# An antibody interface, one side chain at a time

The target is the Ner winged helix-turn-helix DNA-binding domain-containing protein.

Target sequence: MNLYVNIKMDRNQIKKALSEKGYDFSMLAEVMERSPSLVSKVAARQAKSRLIANAIAKVLGRDIREIFPDVVEYHHPKATNNSEREQRKDQLAKLLKAK

Starting antibody Fv, with heavy (H:) and light (L:) chains each numbered sequentially: VH: QVQLVQSGAEVKKPGASVKVSCKASGYLHKILGFNWMRQAPGQGLEWMGWILILVGYAKYADKFQGRVTFTLDTSISTAYMELSRLRSDDTAVYYCARRSLLGIFALPYWGQGTLVTVSS VL: DVVMTQSPLSLPVTLGQPASISCRSSQSLLDSNGNTRLHWYLQKPGQSPQLLIYKASNRYSGVPDRFSGSGSGTDFTLKISRVEAEDVGVYYCMQDVQSPKTFGQGTKLEIK

Predicted starting complex, target first:
């Protein structure tokens, strides 16, 4: 029997999982050249950063959707606001290669 | 012993592009990135940006935004800097540099520099 | 951008005498973890920059103890207690508290 359970990792679970790898939010912030408060806020869903969320996933060796099932913005390629219009803009540098 | 070895000097015409390589050898912390600086003849040092190894994310100084691209080939421990639409005032020695440890922040490891000359 | 201002820009010094280089930033270099993000480099003639001092006052490995750094906030000093011939070159302060990382204009130290 397969059960589909999207169990998000909260800030404390993320913090614990990082600690098991020998890291903390401050060390991750230093590597990313971001504030420790931003890293903590992203883990707590009090701020959004695909960059920080992706870094957490890479350090933990887990899929970002496994860690942040509740943050839809992280589940798809970079497609931002006004998706019809911004998809054209956000992919401009990459889409010219596809042209 | 940690070394950063850069590609050789280049002479370019205005409007062209240049790609400088920086190969790392010896032990370096895999999650730390590469920084790029330049130094025009007789002038000071200027930071161009950095690229993080962990996520392949690059940050560029605003004045180079749109003209510079940093890339990595982690299989050969090599970083690349490509600067496009060259102008005569892009003539400089280009350096790569890396951090050694978390908590120090500073850049103890520098490549030997790559002279790029832009002249018509 | 954080502006880094060095003085003097040219520093002729008699061999064996002390030297002092000032660096001032347009804003505080203290980060949110209490680190003062000011570093000193020496570029000897024909060479790449080499790290001397990190986080305002910490000598990097292999740097002679005649080099010392001090200061906090926006005002910083590099001192050489007794200048030697090998100390000739251009000294740069650098901040990395925020992007873009910025250098001072450099101080050229010469033996007079």
């Amino acid at each position: 029997m397969n059960l589909y359970v999207n169990i998000k990792m909260d800030r404390n679970q993320i913090k614990k999982a990082l600690s098991e790898k020998g890291y903390d939010f401050s060390m991750l912030a230093e590597v990313m050249e971001r504030s420790p408060s931003l890293v903590s806020k992203v883990a707590a869903r009090q701020a959004k950063s695909r960059l920080i969320a992706n870094a957490i996933a890479k350090v933990l060796g887990r899929d970002i959707r496994e860690i942040f099932p509740d943050v839809v913005e992280y589940h798809h390629p970079k497609a931002t606001n006004n998706s019809e219009r911004e998809q054209r803009k956000d992919q401009l540098a990459k889409l010219l290669k596809a042209k | 012993q940690v070394q950063l070895v850069q590609s050789g000097a280049e002479v370019k015409k205005p409007g062209a592009s240049v790609k400088v390589s920086c190969k790392a050898s010896g032990y370096l912390h895999k999650i730390l990135g590469f920084n790029w600086m330049r130094q025009a003849p007789g002038q000071g040092l200027e930071w161009m940006g950095w690229i993080l190894i962990l996520v392949g994310y690059a940050k560029y100084a605003d004045k180079f935004q749109g003209r510079v691209t940093f890339t990595l080939d982690t299989s050969i421990s090599t970083a690349y800097m490509e600067l496009s639409r060259l102008r005569s005032d892009d003539t400089a020695v280009y350096y790569c540099a890396r951090r050694s440890l978390l908590g120090i922040f500073a850049l103890p490891y520098w490549g030997q520099g790559t002279l790029v000359t832009v002249s018509s | 951008d954080v502006v880094m201002t060095q003085s003097p820009l040219s520093l002729p010094v008699t061999l064996g005498q002390p030297a002092s280089i000032s660096c001032r930033s347009s804003q505080s270099l203290l980060d949110s973890n209490g680190n003062t993000r000011l570093h000193w480099y020496l570029q000897k003639p024909g060479q790449s920059p080499q790290l001397l001092i990190y986080k305002a006052s910490n000598r990097y490995s292999g740097v002679p103890d005649r080099f010392s750094g001090s200061g906090s906030g926006t005002d910083f000093t590099l001192k050489i207690s007794r200048v030697e011939a090998e100390d000739v070159g251009v000294y740069y302060c650098m901040q990395d508290v925020q992007s873009p990382k910025t250098f001072g204009q450099g101080t050229k130290l010469e033996i007079k």

All structures here are computed models, and the binding outcomes drawn from them are predictions rather than measurements.

## The loops facing target Leu51 and Ser26

The first trial changes H:tyrosine 57 to histidine, H:leucine 101 to glutamine and L:tyrosine 60 to phenylalanine. With these mutations, the binder is predicted to bind more tightly. In CDR-H2, H:His57 rests against target Leu51 as tyrosine did, while the other two positions make little or no contact.

The pose shifts: H:Leu54 reaches Val31 and H:Val55 reaches Met32 (unprefixed residues are the target's). Glu33 trades a hydrogen bond with H:Trp50 for a salt bridge with H:Arg99. The new fit may explain the gain, though no single mutation can be credited. All three enter the baseline, the best design so far.

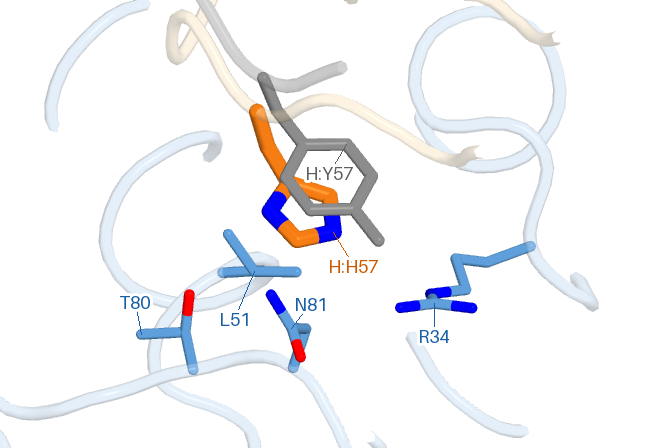
H:tyrosine 57 to histidine, with the old side chain gray, the new one orange and target residues, including Arg34 and Leu51, blue. Dashes in these pictures mark polar contacts in a single prediction; the text counts only contacts that most of the models share.

Our model suggests that changing H:leucine 32 to arginine, H:glycine 103 to aspartate and L:asparagine 33 to arginine greatly hinders recognition of the target. No reliable pose emerges. In the baseline, the H:Gly103 backbone hydrogen-bonds to Glu30 and L:Asn33 to Ser26, while H:Leu32 grazes Val31. An aspartate beside Glu30 could be repelled, but either arginine might also contribute.

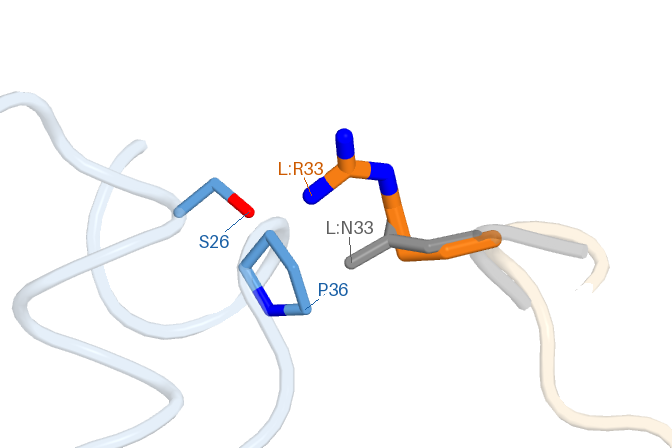
L:asparagine 33 to arginine near target Ser26 and Pro36, with the variant laid onto the earlier pose.

Next comes L:asparagine 33 to glutamine alone. Predicted verdict: an improved binder. This CDR-L1 side chain keeps its hydrogen bond to Ser26 and now meets Pro36, while H:Leu32 settles against Val31. One extra methylene probably adds reach while preserving the amide chemistry. Glutamine joins the baseline.

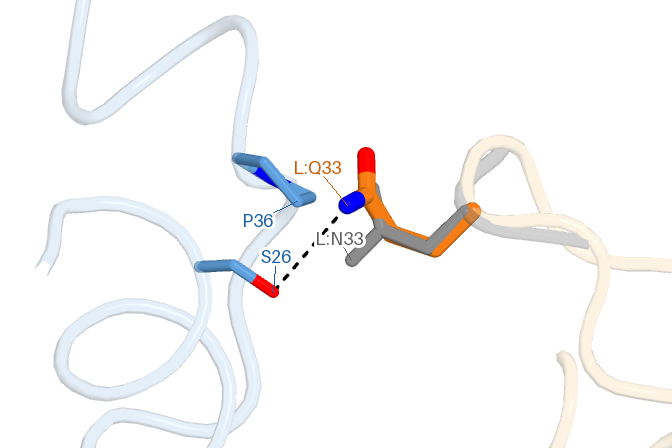
L:asparagine 33 to glutamine near target Ser26 and Pro36, with the old binder laid onto the new pose.

## Around target Glu30 and Glu33

The computed verdict on L:lysine 101 to tyrosine is reduced binding. In CDR-L3, lysine forms a salt bridge with Glu33, where tyrosine offers only a hydrogen bond. H:Arg99 also loses its packing against Glu30 and its bond to that residue's backbone. A positive charge seems the better partner for Glu33, and lysine stays.

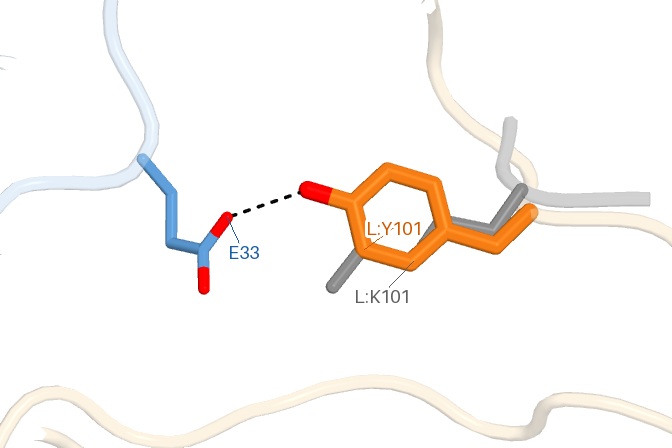
L:lysine 101 to tyrosine beside target Glu33.

After changing H:isoleucine 53 to valine, H:leucine 102 to tyrosine and L:lysine 101 to tyrosine, the modelled interface is plausibly much less stable. H:Leu102 in CDR-H3 lies against Tyr23, Met27 and Glu30, but in the shifted pose its replacement has no steady partner. The lysine's salt bridge goes again, as do the polar links from H:Arg99 to Glu30. Since the light-chain mutation is unfavorable alone, this trial cannot judge H:Tyr102 separately.

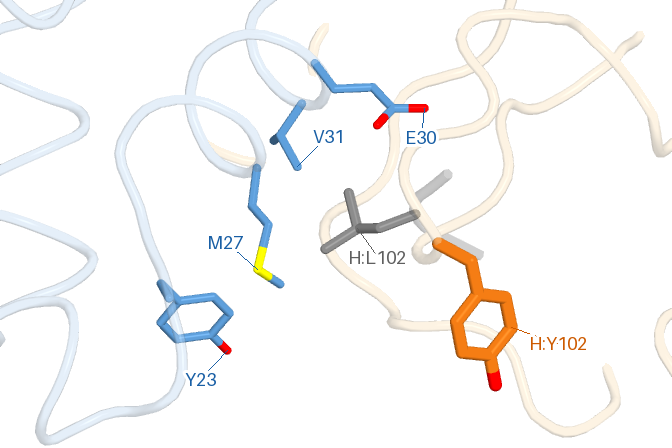
H:leucine 102 to tyrosine with target Tyr23, Met27, Glu30 and Val31.

With H:leucine 28 to threonine, H:glycine 33 to serine and H:leucine 102 to tyrosine, the binder is predicted to bind far more tightly. This time H:Tyr102 covers Met27, Glu30 and Val31, a helical surface that may suit a broad ring. In CDR-H1, H:Ser33 touches and hydrogen-bonds to Glu33, where glycine made no lasting contact, and H:Thr28 stays off the target. H:Leu32 also reaches Glu30, although H:Arg99 loses its salt bridge there. All three mutations pass into the baseline.

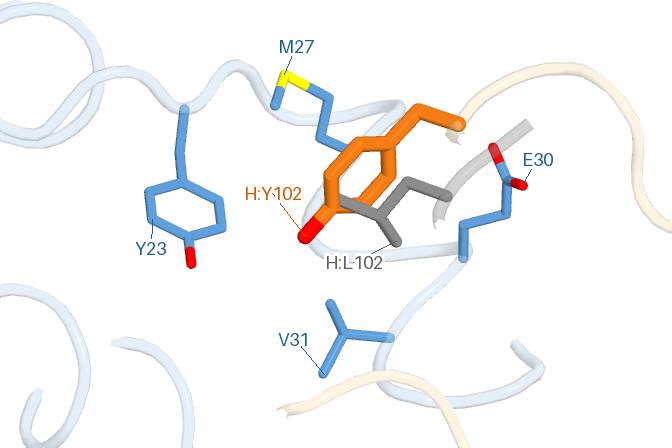
H:leucine 102 to tyrosine beside target Tyr23, Met27, Glu30 and Val31.

Our model suggests that H:isoleucine 53 to valine leaves recognition about the same. Neither side chain at this CDR-H2 position steadily touches the target, so removing a methyl group probably matters little. The baseline keeps isoleucine.

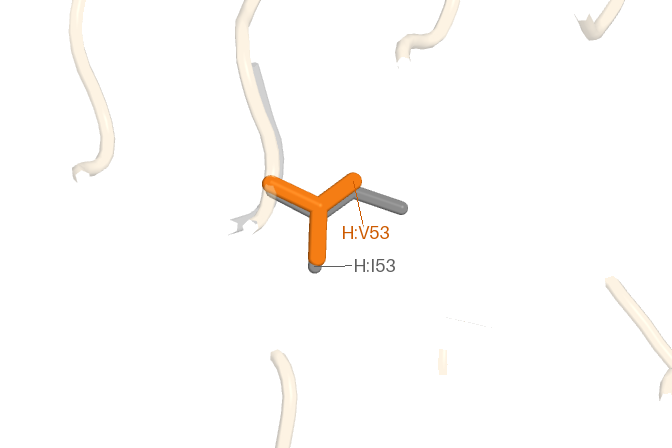
H:isoleucine 53 to valine, with no target residue close enough to draw.

## The heavy-chain loops around target Val31

The next variant combines H:isoleucine 31 to tryptophan, H:arginine 99 to asparagine and H:phenylalanine 105 to glutamate. Predicted verdict: a severely impaired binder. It cannot be placed with confidence, so only the old contacts offer clues. Tryptophan may crowd the spot where H:Ile31 meets Tyr23 and Val31. Asparagine cannot replace the salt bridge to Glu33, and glutamate puts a negative charge where H:Phe105 lay against Glu30.

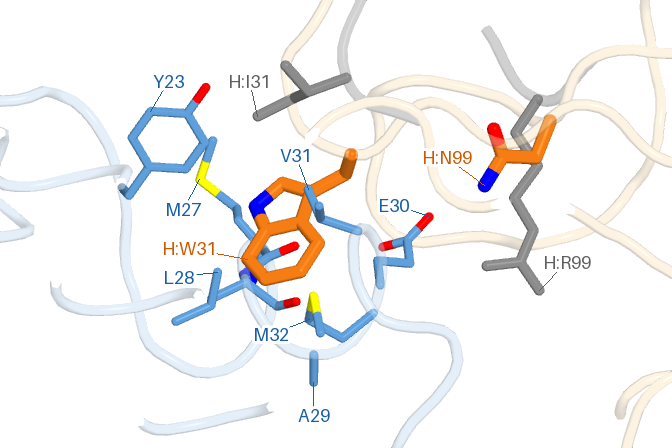
H:isoleucine 31 to tryptophan and H:arginine 99 to asparagine, laid onto the earlier pose near target Tyr23 and Met27 through Met32.

For H:isoleucine 31 to valine, H:tyrosine 102 to leucine and H:leucine 107 to proline, the computed verdict is reduced binding. H:Val31 loses Tyr23 and Val31, H:Leu102 loses Val31, and H:Ser33 lets go of Glu33. Position H:107 has no steady contact either way. The smaller side chains at H:31 and H:102 seem to leave a hydrophobic patch less well covered.

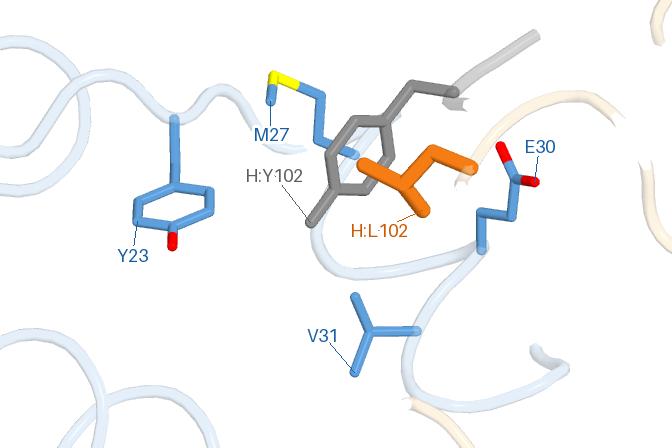
H:tyrosine 102 to leucine with target Tyr23, Met27, Glu30 and Val31.

The modelled interface after H:tryptophan 50 to histidine is plausibly far less stable. This CDR-H2 residue still touches Glu33 and even gains a hydrogen bond to it. However, H:Ile31 loses Tyr23 and Val31, and H:Leu32 loses Val31 too. One new polar bond apparently cannot repay the hydrophobic packing lost in a neighboring loop, so tryptophan remains.

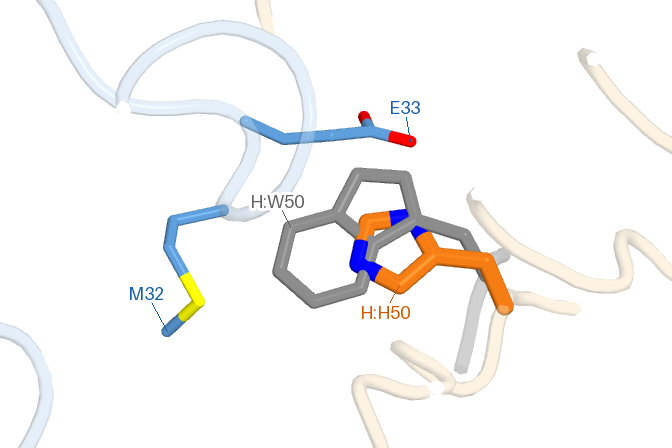
H:tryptophan 50 to histidine beside target Met32 and Glu33.

With H:serine 33 to glycine, H:tyrosine 102 to leucine and H:leucine 107 to phenylalanine, the binder is expected to bind much less tightly. Glycine has no hydroxyl to offer Glu33, and both of serine's contacts there vanish. H:Leu102 misses Val31, H:Leu32 leaves Glu30, and H:Phe107 finds no regular partner. The cost probably reflects losing polar and nonpolar contacts together.

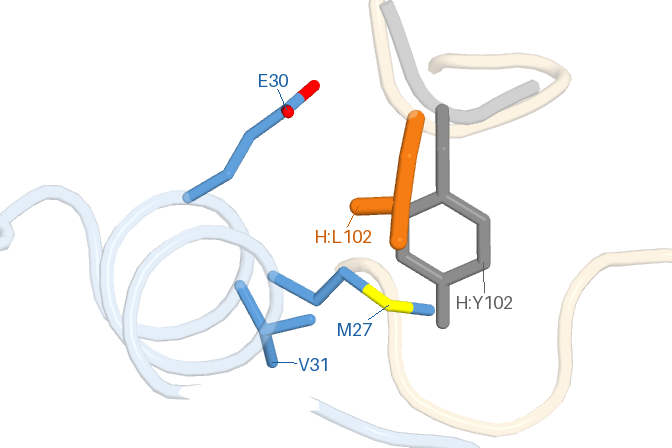
H:tyrosine 102 to leucine near target Met27, Glu30 and Val31, with the old binder laid onto the new pose.

Our model suggests that H:tyrosine 102 to leucine alone hinders recognition. Leucine keeps Met27 and Glu30 but loses Val31, while H:Leu32 and H:Ser33 stop packing against Glu30 and Glu33, respectively. This isolates a benefit of tyrosine in this baseline, perhaps partly through seating CDR-H1. The salt bridge from H:Arg99 to Glu30 returns without rescuing the design. The drop is smaller than in the previous trial, suggesting an added cost there from H:Gly33, H:Phe107 or both.

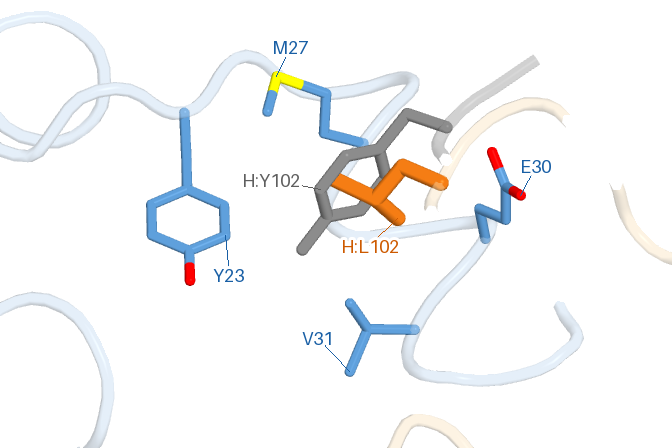
H:tyrosine 102 to leucine beside target Tyr23, Met27, Glu30 and Val31.

## CDR-H2, CDR-H3 and their neighbors

Another variant carries H:leucine 54 to valine, H:arginine 99 to tyrosine and H:phenylalanine 105 to serine. Predicted verdict: a greatly impaired binder. Its pose is too uncertain to interpret. In the baseline, H:Leu54 spans Val31, Ala55, Lys58 and Val59, which valine may be too short to do. The other mutations remove a positive partner for Glu33 and a ring beside Glu30.

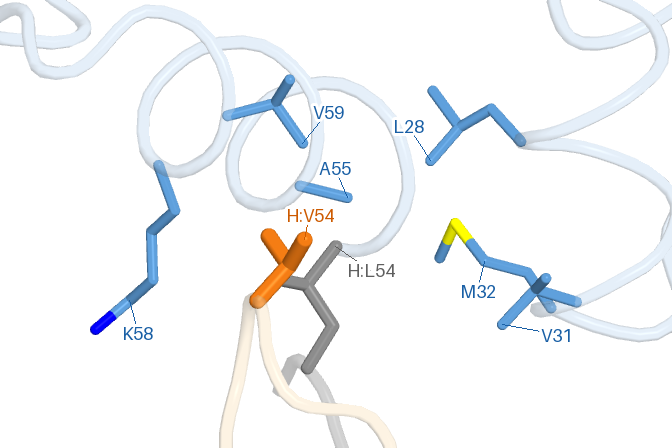
H:leucine 54 to valine among target Leu28, Val31, Met32, Ala55, Lys58 and Val59.

The computed verdict on H:leucine 52 to isoleucine, H:tyrosine 102 to isoleucine and L:aspartate 96 to asparagine is sharply reduced binding. The mutated residues' own contacts do not explain it: H:Ile52 still meets Met32 and Glu33, H:Ile102 keeps tyrosine's partners, and L:Asn96 stays off the target. Elsewhere, H:Ile31 loses Tyr23 and Val31, and H:Leu32 loses Glu30. Isoleucine's branch near the backbone may disturb how the loops fit together.

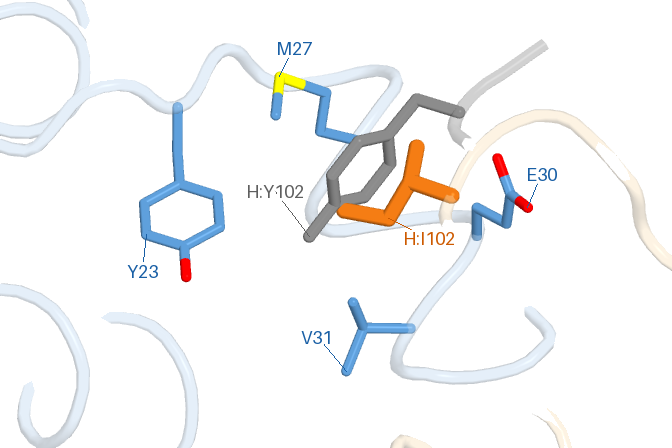
H:tyrosine 102 to isoleucine with target Tyr23, Met27, Glu30 and Val31.

After H:arginine 99 to lysine, H:tyrosine 102 to arginine and L:lysine 101 to histidine, the modelled interface is plausibly much less stable. The pose moves, H:Arg102 only brushes Glu30, and L:His101 loses Glu33. H:Lys99 preserves the salt bridge to Glu33 but lacks arginine's hydrogen bond to the Glu30 backbone. Even beside acidic residues, positive charge seems to need the appropriate shape and position.

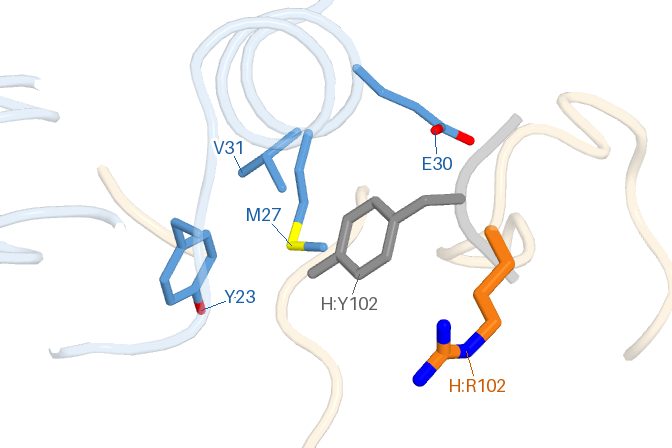
H:tyrosine 102 to arginine with target Tyr23, Met27, Glu30 and Val31.

With H:isoleucine 31 to valine, H:leucine 52 to isoleucine and H:tyrosine 102 to leucine, the binder is predicted to bind far less tightly. Again H:Val31 falls short of Tyr23 and Val31, H:Leu102 misses Val31, and CDR-H1 loses packing against both glutamates. H:Ile52 keeps leucine's partners, so any cost it adds is not apparent from its contacts.

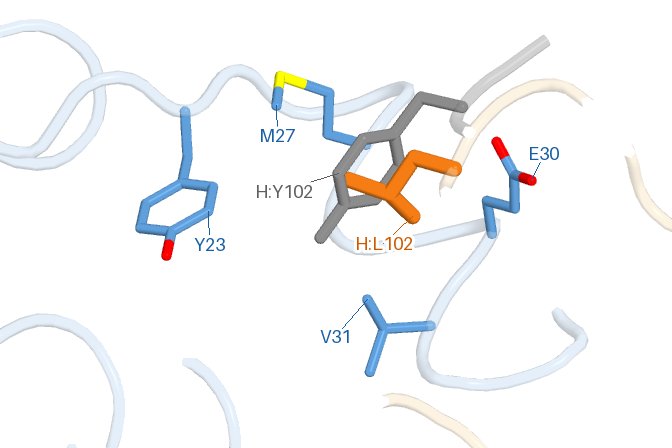
H:tyrosine 102 to leucine near target Tyr23, Met27, Glu30 and Val31.

Our model suggests that changing H:leucine 32 to serine, H:histidine 57 to serine and L:lysine 101 to asparagine strongly hinders recognition. H:Ser32 gives up Glu30 and Val31, H:Ser57 hardly reaches Leu51, and L:Asn101 loses the salt bridge to Glu33. Each replacement is shorter, and lost packing and charge may both contribute.

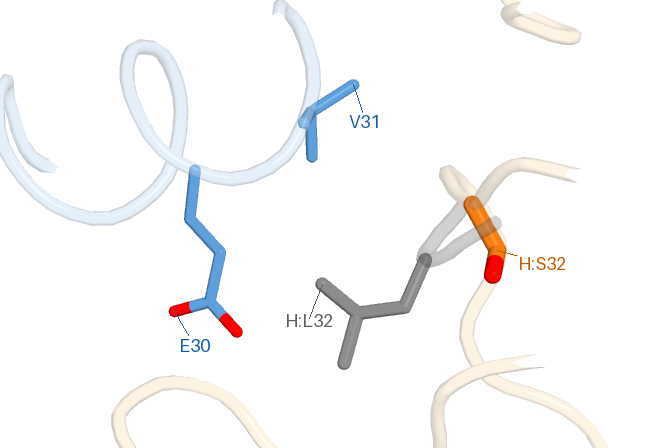
H:leucine 32 to serine beside target Glu30 and Val31.

Now take H:tryptophan 50 to leucine. Predicted verdict: a roughly equivalent binder. Leucine still lies against Glu33, and the CDR-H1 packing lost with histidine survives. H:Arg99 gains a salt bridge to Glu30, while H:Lys59 approaches the like-charged Arg34, effects that may offset each other. Nonpolar character seems to matter more at H:50 than a ring does. The baseline retains tryptophan.

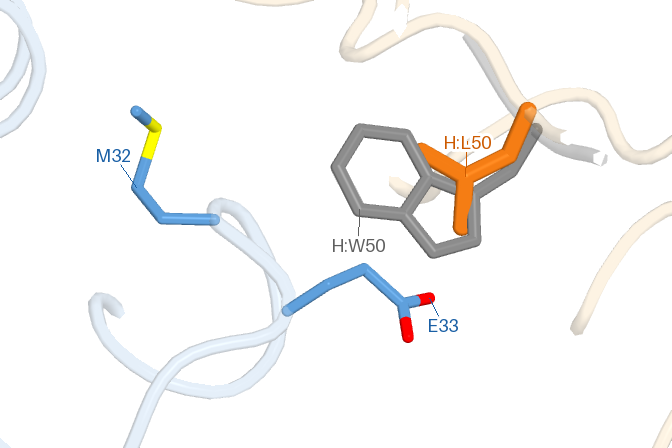
H:tryptophan 50 to leucine beside target Met32 and Glu33.

## The whole interface

The best design carries H:Thr28, H:Ser33, H:His57, H:Gln101, H:Tyr102, L:Gln33 and L:Phe60. Its interface is modelled with confidence, and it is predicted to bind far better than the starting antibody.

Final sequence: VH: QVQLVQSGAEVKKPGASVKVSCKASGYTHKILSFNWMRQAPGQGLEWMGWILILVGHAKYADKFQGRVTFTLDTSISTAYMELSRLRSDDTAVYYCARRSQYGIFALPYWGQGTLVTVSS VL: DVVMTQSPLSLPVTLGQPASISCRSSQSLLDSQGNTRLHWYLQKPGQSPQLLIYKASNRFSGVPDRFSGSGSGTDFTLKISRVEAEDVGVYYCMQDVQSPKTFGQGTKLEIK

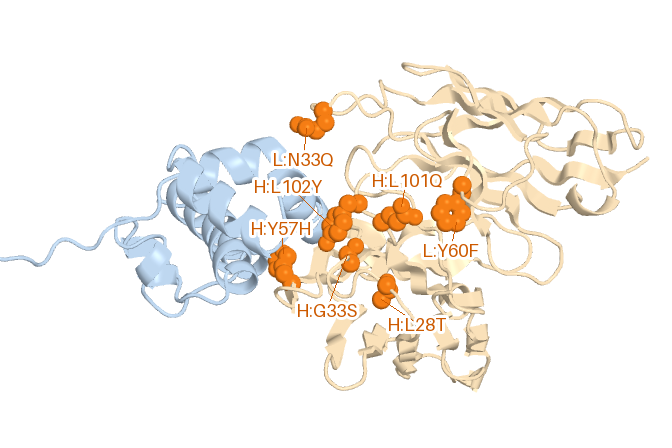
The final complex, with the target pale blue, the binder pale orange and side chains that differ from the start as orange spheres.

The predictions favor broad hydrophobic coverage around target Val31, supplied by H:Ile31, H:Leu32 and H:Tyr102, whose ring outperforms leucine. H:Leu52, H:Leu54, H:Val55 and H:His57 extend the contact over Met32 and the helical face from Leu51 to Val59. At L:33, the longer amide of glutamine reaches Pro36.

At Glu33, they favor positive partners at H:Arg99 and L:Lys101, probably a small hydrogen-bond donor at H:Ser33, and tryptophan or leucine at H:50. Glu30 is held by H:Arg99, the H:Gly103 backbone and the H:Phe105 ring.

They argue most directly against histidine at H:50 and tyrosine at L:101. With less certainty, because the mutations come in groups, they also disfavor acidic side chains beside Glu30 and shortening the hydrophobic residues around Val31. In these models, a new hydrogen bond or salt bridge does not make up for losing that packing.